The target is a bacterial DNA-binding transcriptional regulator of the FrmR family, and the binder is a nanobody directed at a site on its helices.

Target sequence: MSEENIEECPYCSGKHKERDDTEKKDLMNRLKRIEGQVRGVEGMLESGAYCTDILMQVSAITSALNSFNKVLLGNHLKTCVAENIRSGNDEVIDELVGTLQKLMK

Starting nanobody: QWQLVESGGGLVQAGGSLRLSCTASGFTFSKYNMGWYRQTAGNEREWVAIIFNGNNTVYADSVKGRFTISRDNAKNTVYLQMNSLKPEDTAVYYCAADIDGDYEDPDYWGQGTPVTVSS

The two are predicted to dock like this:
Amino acid sequence: MSEENIEECPYCSGKHKERDDTEKKDLMNRLKRIEGQVRGVEGMLESGAYCTDILMQVSAITSALNSFNKVLLGNHLKTCVAENIRSGNDEVIDELVGTLQKLMK
Amino acid sequence: QWQLVESGGGLVQAGGSLRLSCTASGFTFSKYNMGWYRQTAGNEREWVAIIFNGNNTVYADSVKGRFTISRDNAKNTVYLQMNSLKPEDTAVYYCAADIDGDYEDPDYWGQGTPVTVSS
Repeated sequence: MSEENIEECPYCSGKHKERDDTEKKDLMNRLKRIEGQVRGVEGMLESGAYCTDILMQVSAITSALNSFNKVLLGNHLKTCVAENIRSGNDEVIDELVGTLQKLMK
Repeated sequence: QWQLVESGGGLVQAGGSLRLSCTASGFTFSKYNMGWYRQTAGNEREWVAIIFNGNNTVYADSVKGRFTISRDNAKNTVYLQMNSLKPEDTAVYYCAADIDGDYEDPDYWGQGTPVTVSS
């Protein structure tokens, strides 16, 4: 009984469709705007836009992606991480630290 | 020194149409992505439509097929054609300009034009 296993992923134990649906809608809208901005750069290239104007748009896309990541991470902390800590599953902290270290080069 | 001035708001019955305009000054309009946002009472502003520097467009799901954003760089003006209006479209509509990618807080905002859709 002991070392089984468990189980499924501990971060996936809950069913929280309404919250996930609201979060999903916000994140999808962010991606729609980012996709639109990428396609805007495509049009700038086709029309021969000046290099620095294109660079500014690419920088803006990077900022929008970082904002998306911040929202995604924040929601993860408030839901799966918090729930696992309250349940005594502190291994989630080690996973989070590892993920952040890979993102923070 | 920059300015965004909205116009065209008002009271309209459900099913009706309105055309909003936003005229810009004090910055190089053609370099900016332009957008329309709206805010209902007690809620945060929400994105409605964006027209990018490359002239492509994106829309929020709630308005897709009913609203059309367009721009005229020669007149420094962005438009929002709103058709098949519903009472839930009632809001203050804001024009916004952005070049730095913070869609939650564009670089420049207009002062807003109220739109009321009666049932």

The site spans target residues from N29 to M44, including the basic K32 and R33 and the glycines G36, G40 and G43, and a second stretch from D53 to A64. Numbering is sequential along each chain and follows no antibody scheme. All structures and effects on binding here are computed, so they are plausible estimates rather than measurements.

## Valine at 53

How should N53->V, in the binder's CDR2, rank against the starting nanobody?

Above it in predicted binding. The asparagine rests against target M44, while valine keeps that contact and also reaches target Q57. A compact nonpolar side chain probably suits the methionine better than an amide does. This candidate becomes the working design.

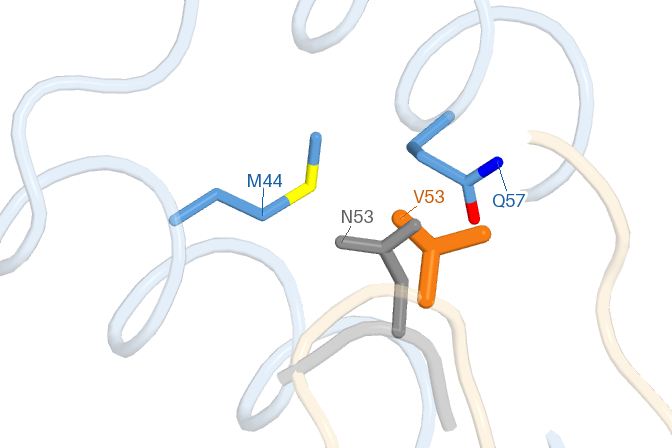
N53->V beside target M44 and Q57, with the old side chain in gray, the new one in orange and target residues in blue. Here and below, any dashes link polar atoms that lie close in one sampled model; the text counts only contacts that most of the models share.

## Glycine at 56

In which direction does N56->G, in CDR2, shift affinity?

Upward, according to the prediction. The asparagine hydrogen-bonds to the backbone of target G36 and leans on R39, whereas glycine only grazes G36, R39 and G40. Elsewhere, binder V58 gains contact with target K32, and binder E104 leaves target R30. Removing the side chain may let the loop settle more comfortably against the helix, outweighing the lost hydrogen bond. The replacement is carried forward.

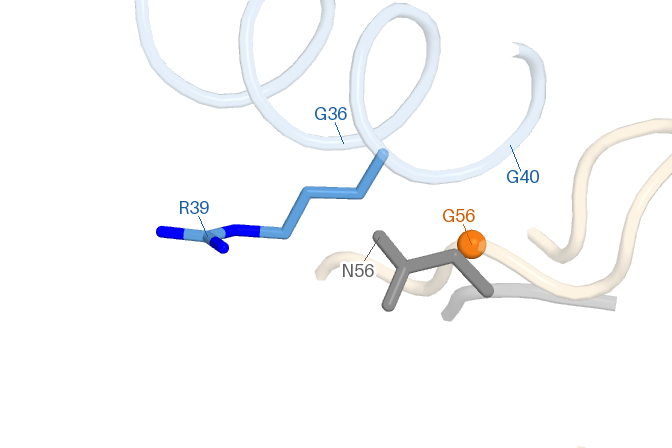
N56->G with target G36, R39 and G40.

## Leucine at 99

True or false: I99->L, in CDR3, makes the nanobody a weaker binder?

False; its predicted binding hardly shifts. Isoleucine lightly brushes target A60, while leucine lies against target M56. The new hydrophobic contact brings no evident advantage, and the working design keeps I99.

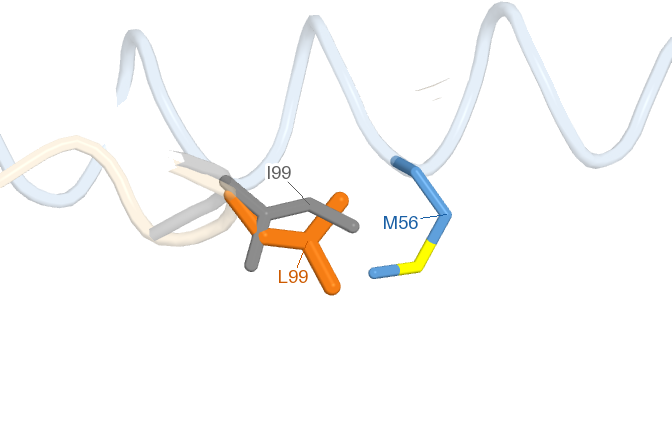
I99->L with target M56.

## Leucine at 50

Is I50->L, in CDR2, likely to strengthen binding?

No, it is predicted to be neutral. Both isomers sit against target R33, and their similar size and nonpolar character seem to serve equally well. I50 stays.

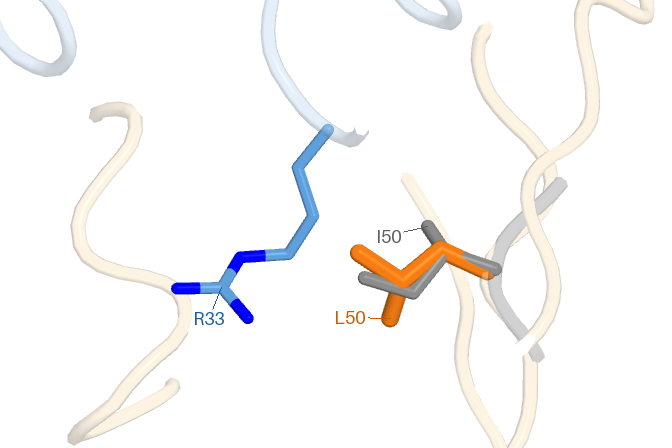
I50->L with target R33.

## Leucine at 54

How should the candidate with G54->L, in CDR2, rank against the working design?

Far below it in predicted binding. Glycine skims target G40, G43 and M44. With leucine, the nanobody cannot be placed reliably, so there are no trustworthy new contacts to read. A reasonable inference is that the loop passes too close to the helix to fit this side chain. G54 stays.

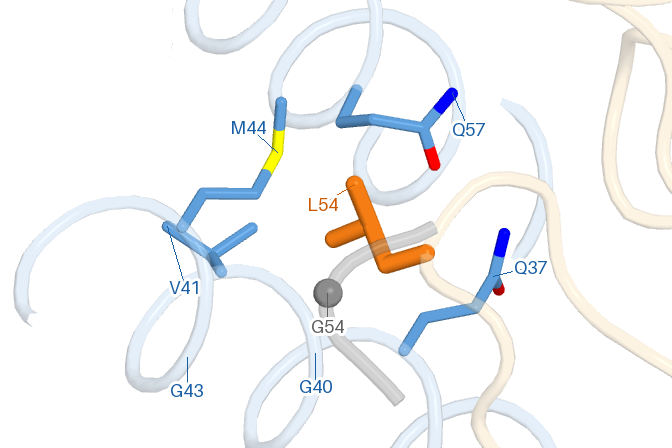
G54->L with target Q37, G40, V41, G43, M44 and Q57.

## Proline at 52

Which way does F52->P, in CDR2, move affinity?

Downward; predicted affinity drops sharply. The phenylalanine covers target R33, G36 and Q37, but proline reaches only Q37. Binder Y103 also loses its hydrogen bond to Q37, although binder E104 regains target R30. Losing the broad aromatic surface probably matters, and proline may distort the backbone too. The candidate is set aside.

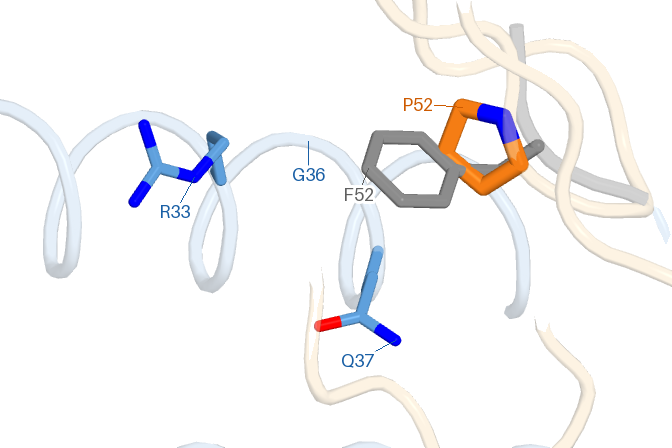
F52->P with target R33, G36 and Q37.

## Tyrosine at 58

True or false: V58->Y, in CDR2, weakens binding?

True; binding is predicted to become much weaker. Tyrosine keeps valine's contacts with target K32 and R33 and adds a hydrogen bond to N29. However, binder W47 loses touch with target N29 and R33, and binder D61 loses its salt bridge to K32. The larger ring seems to gain its bond at the expense of these framework neighbours. V58 is retained.

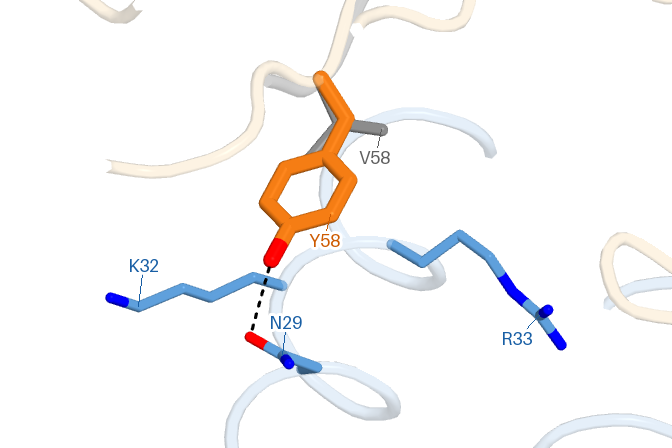
V58->Y with target N29, K32 and R33.

## Tryptophan at 53

Is V53->W likely to improve binding?

No, it is expected to weaken it greatly. Tryptophan meets target M44 and Q57, as valine does, and extends to target D53. The contacts alone do not explain the drop, though the bulky ring may crowd a spot that suits a compact group. Valine stays.

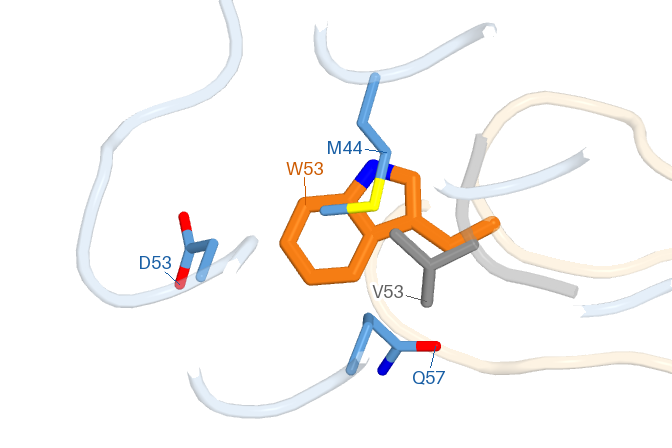
Binder V53->W with target M44, D53 and Q57.

## Proline at 101

Where should G101->P, in CDR3, rank relative to the working design?

Below it in modelled binding. Glycine only brushes target A60 and A64, whereas proline nestles against R33, I34, Q37 and A64. Binder D102 also gains target A64, and binder Y103 gains target N29 and R30.

In exchange, Y103 loses its hydrogen bond to target Q37, and binder E104 loses its salt bridge to target R33, while escaping the like charge of target D26. The lost polar pairings may be worth more than the added packing. G101 is kept.

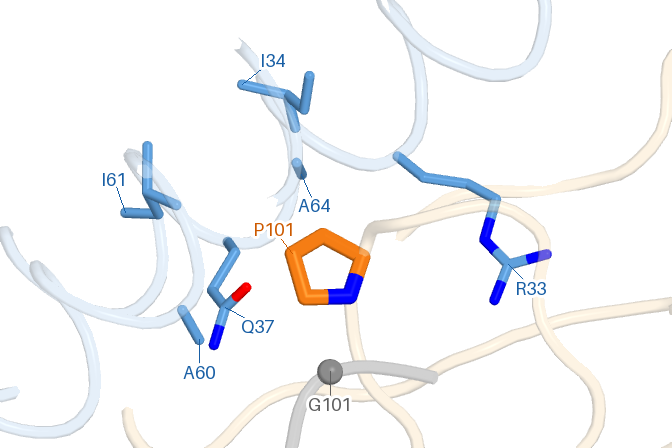
G101->P, with the old binder laid onto the new pose, among target R33, I34, Q37, A60, I61 and A64.

## Aspartate at 54

In which direction does G54->D shift affinity?

Steeply downward, by prediction. Glycine's light contact with target G40, G43 and M44 gives way to a complex too uncertain to interpret. Aspartate probably brings both crowding and a poorly accommodated charge to this close approach. The working design is unchanged.

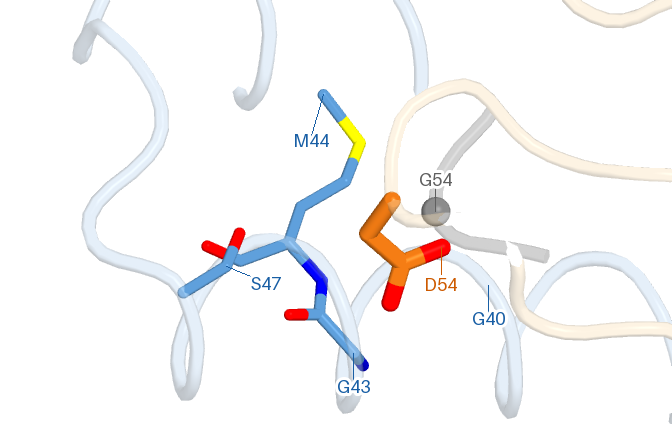
G54->D with target G40, G43, M44 and S47.

## Tyrosine at 54

True or false: G54->Y makes the nanobody bind more weakly?

True, and by a wide predicted margin. Tyrosine lies against target M44 and A49, but glycine's approach to G40 and G43 is gone. Making room for the ring may push the loop off its seat, so a new contact need not mean a better fit. The candidate is dropped.

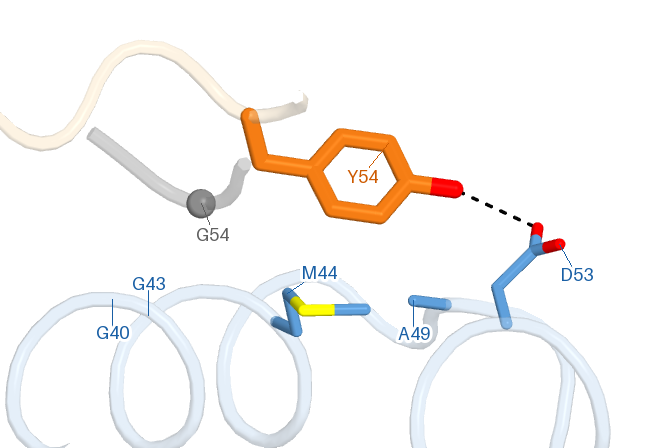
G54->Y with target G40, G43, M44, A49 and D53.

## Tryptophan at 56

Is G56->W likely to strengthen binding?

No, it is predicted to weaken it. Tryptophan presses on target G36 and R39, which glycine merely skims, and binder D100 gains a backbone hydrogen bond to target S63. Binder V58, however, loses target K32. That contact is also absent with asparagine at 56, suggesting that either side chain holds the neighbouring segment away from the helix. G56 stays.

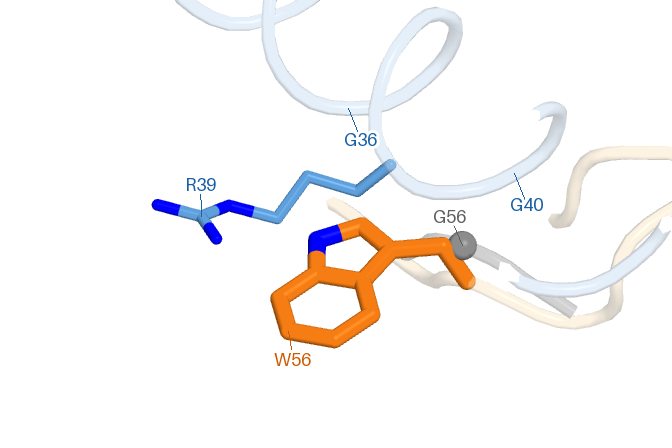
G56->W with target G36, R39 and G40.

## Aspartate at 104

How should E104->D, in CDR3, rank against the working design?

Above it in computed binding. Glutamate forms a salt bridge with target R33 but lies near the negative charge of target D26. The shorter aspartate keeps the bridge without that close approach, probably easing repulsion. Binder Y103 also gains contact with target I34 and A64, while binder F52 loses R33. This candidate becomes the working design.

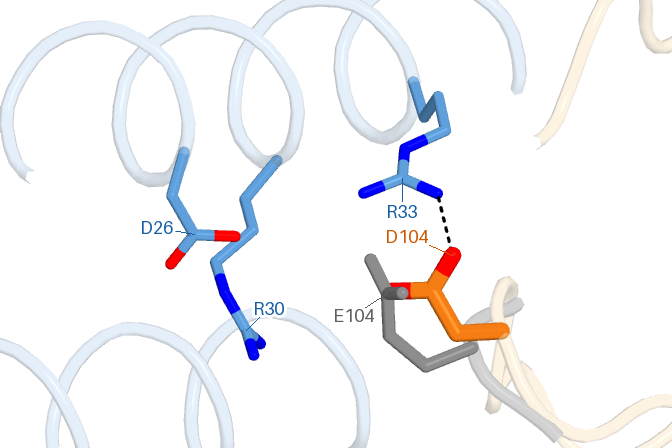
E104->D with target D26, R30 and R33.

## Isoleucine at 54

Which way does G54->I move affinity?

Downward; a large fall is predicted. Where glycine fits beside target G40, G43 and M44, isoleucine yields no dependable binding arrangement. Its branch next to the backbone is presumably hard to house in so narrow a space. The replacement is not adopted.

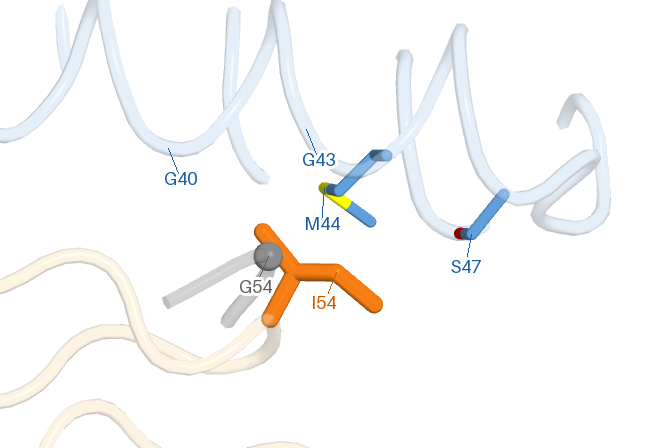
G54->I with target G40, G43, M44 and S47.

## Tryptophan at 54

True or false: G54->W weakens binding?

True; predicted binding is far weaker. The nanobody's position again becomes uncertain, leaving no reliable contacts to compare with glycine's. Since aliphatic, acidic and aromatic replacements all fare badly here, lack of room or a backbone shape that needs glycine is a likelier cause than any one chemistry. G54 remains.

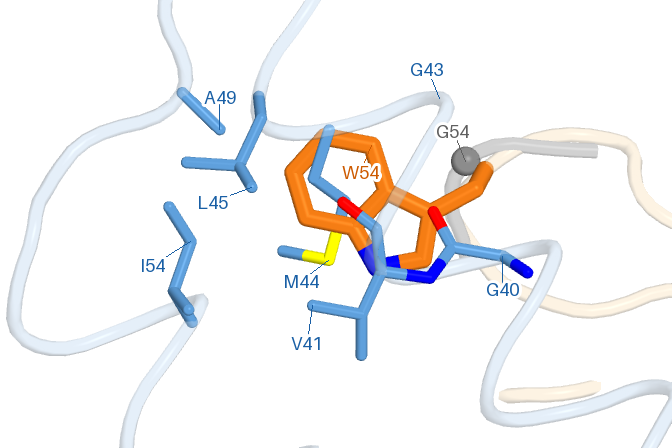
G54->W, with the variant laid onto the earlier design's pose, near target G40, V41, G43, M44, L45, A49 and I54.

## Asparagine at 100

Is D100->N, in CDR3, likely to tighten binding?

No, the expected effect is neutral. Both side chains make only glancing contact with target A60 and S63, so the charge seems to matter little here. The working design keeps D100.

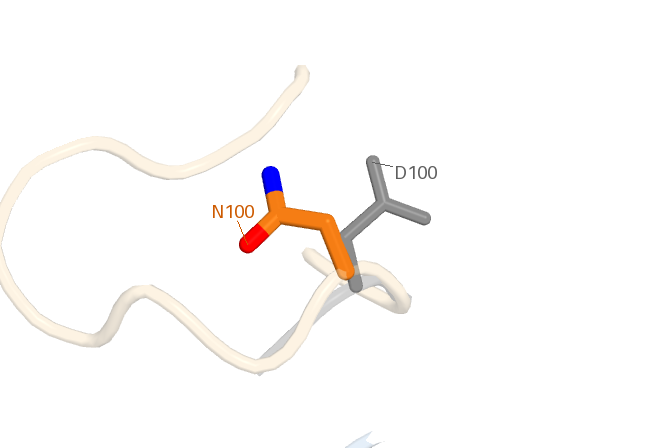
D100->N, with no target residue close enough to be drawn.

## What this target wants

The best design overall carries N53->V, N56->G and E104->D. Its predicted binding ranks far above that of the start, and its interface is modelled with confidence.

Final nanobody: QWQLVESGGGLVQAGGSLRLSCTASGFTFSKYNMGWYRQTAGNEREWVAIIFVGNGTVYADSVKGRFTISRDNAKNTVYLQMNSLKPEDTAVYYCAADIDGDYDDPDYWGQGTPVTVSS

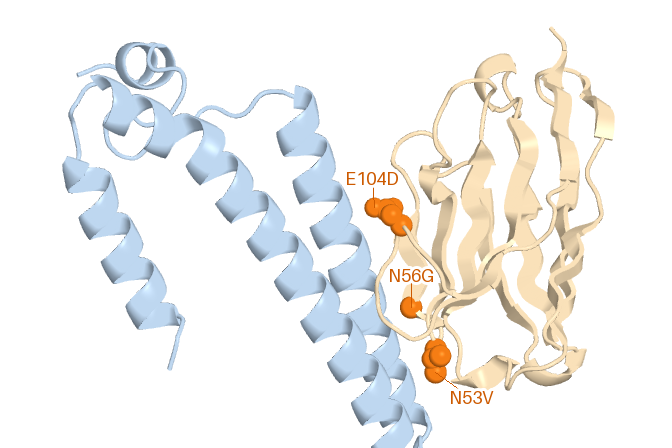
The whole final complex, with the target in pale blue, the binder in pale orange and side chains that differ from the start as orange spheres.

Along the target's glycine-rich helix face, the predictions favor a compact CDR2: glycine at binder positions 54 and 56, and a small nonpolar valine at 53 against target M44 and Q57. Beside them, the binder's aromatic F52 covers target G36 and Q37.

Around target K32 and R33, they favor nonpolar packing from binder W47, I50 and V58, flanked by acids. Binder D61 pairs with K32, and the short D104 pairs with R33 while staying clear of target D26. Binder Y103 lies against target R33, I34 and A64 and hydrogen-bonds to Q37. On the second stretch, binder K31 forms a salt bridge with target D53 and binder N33 a hydrogen bond with target Q57. The roles of binder K31, N33, W47, D61 and Y103 rest on modelled contacts alone, since no candidate replaces them.

Conservative replacements at binder positions 50, 99 and 100 appear neutral. The predictions argue against side chains at 54 and 56, large rings at 53 and 58, and proline at 52 or 101. They favor preserving a close fit and the pairings with target K32, R33 and Q37 over adding contact through bulk.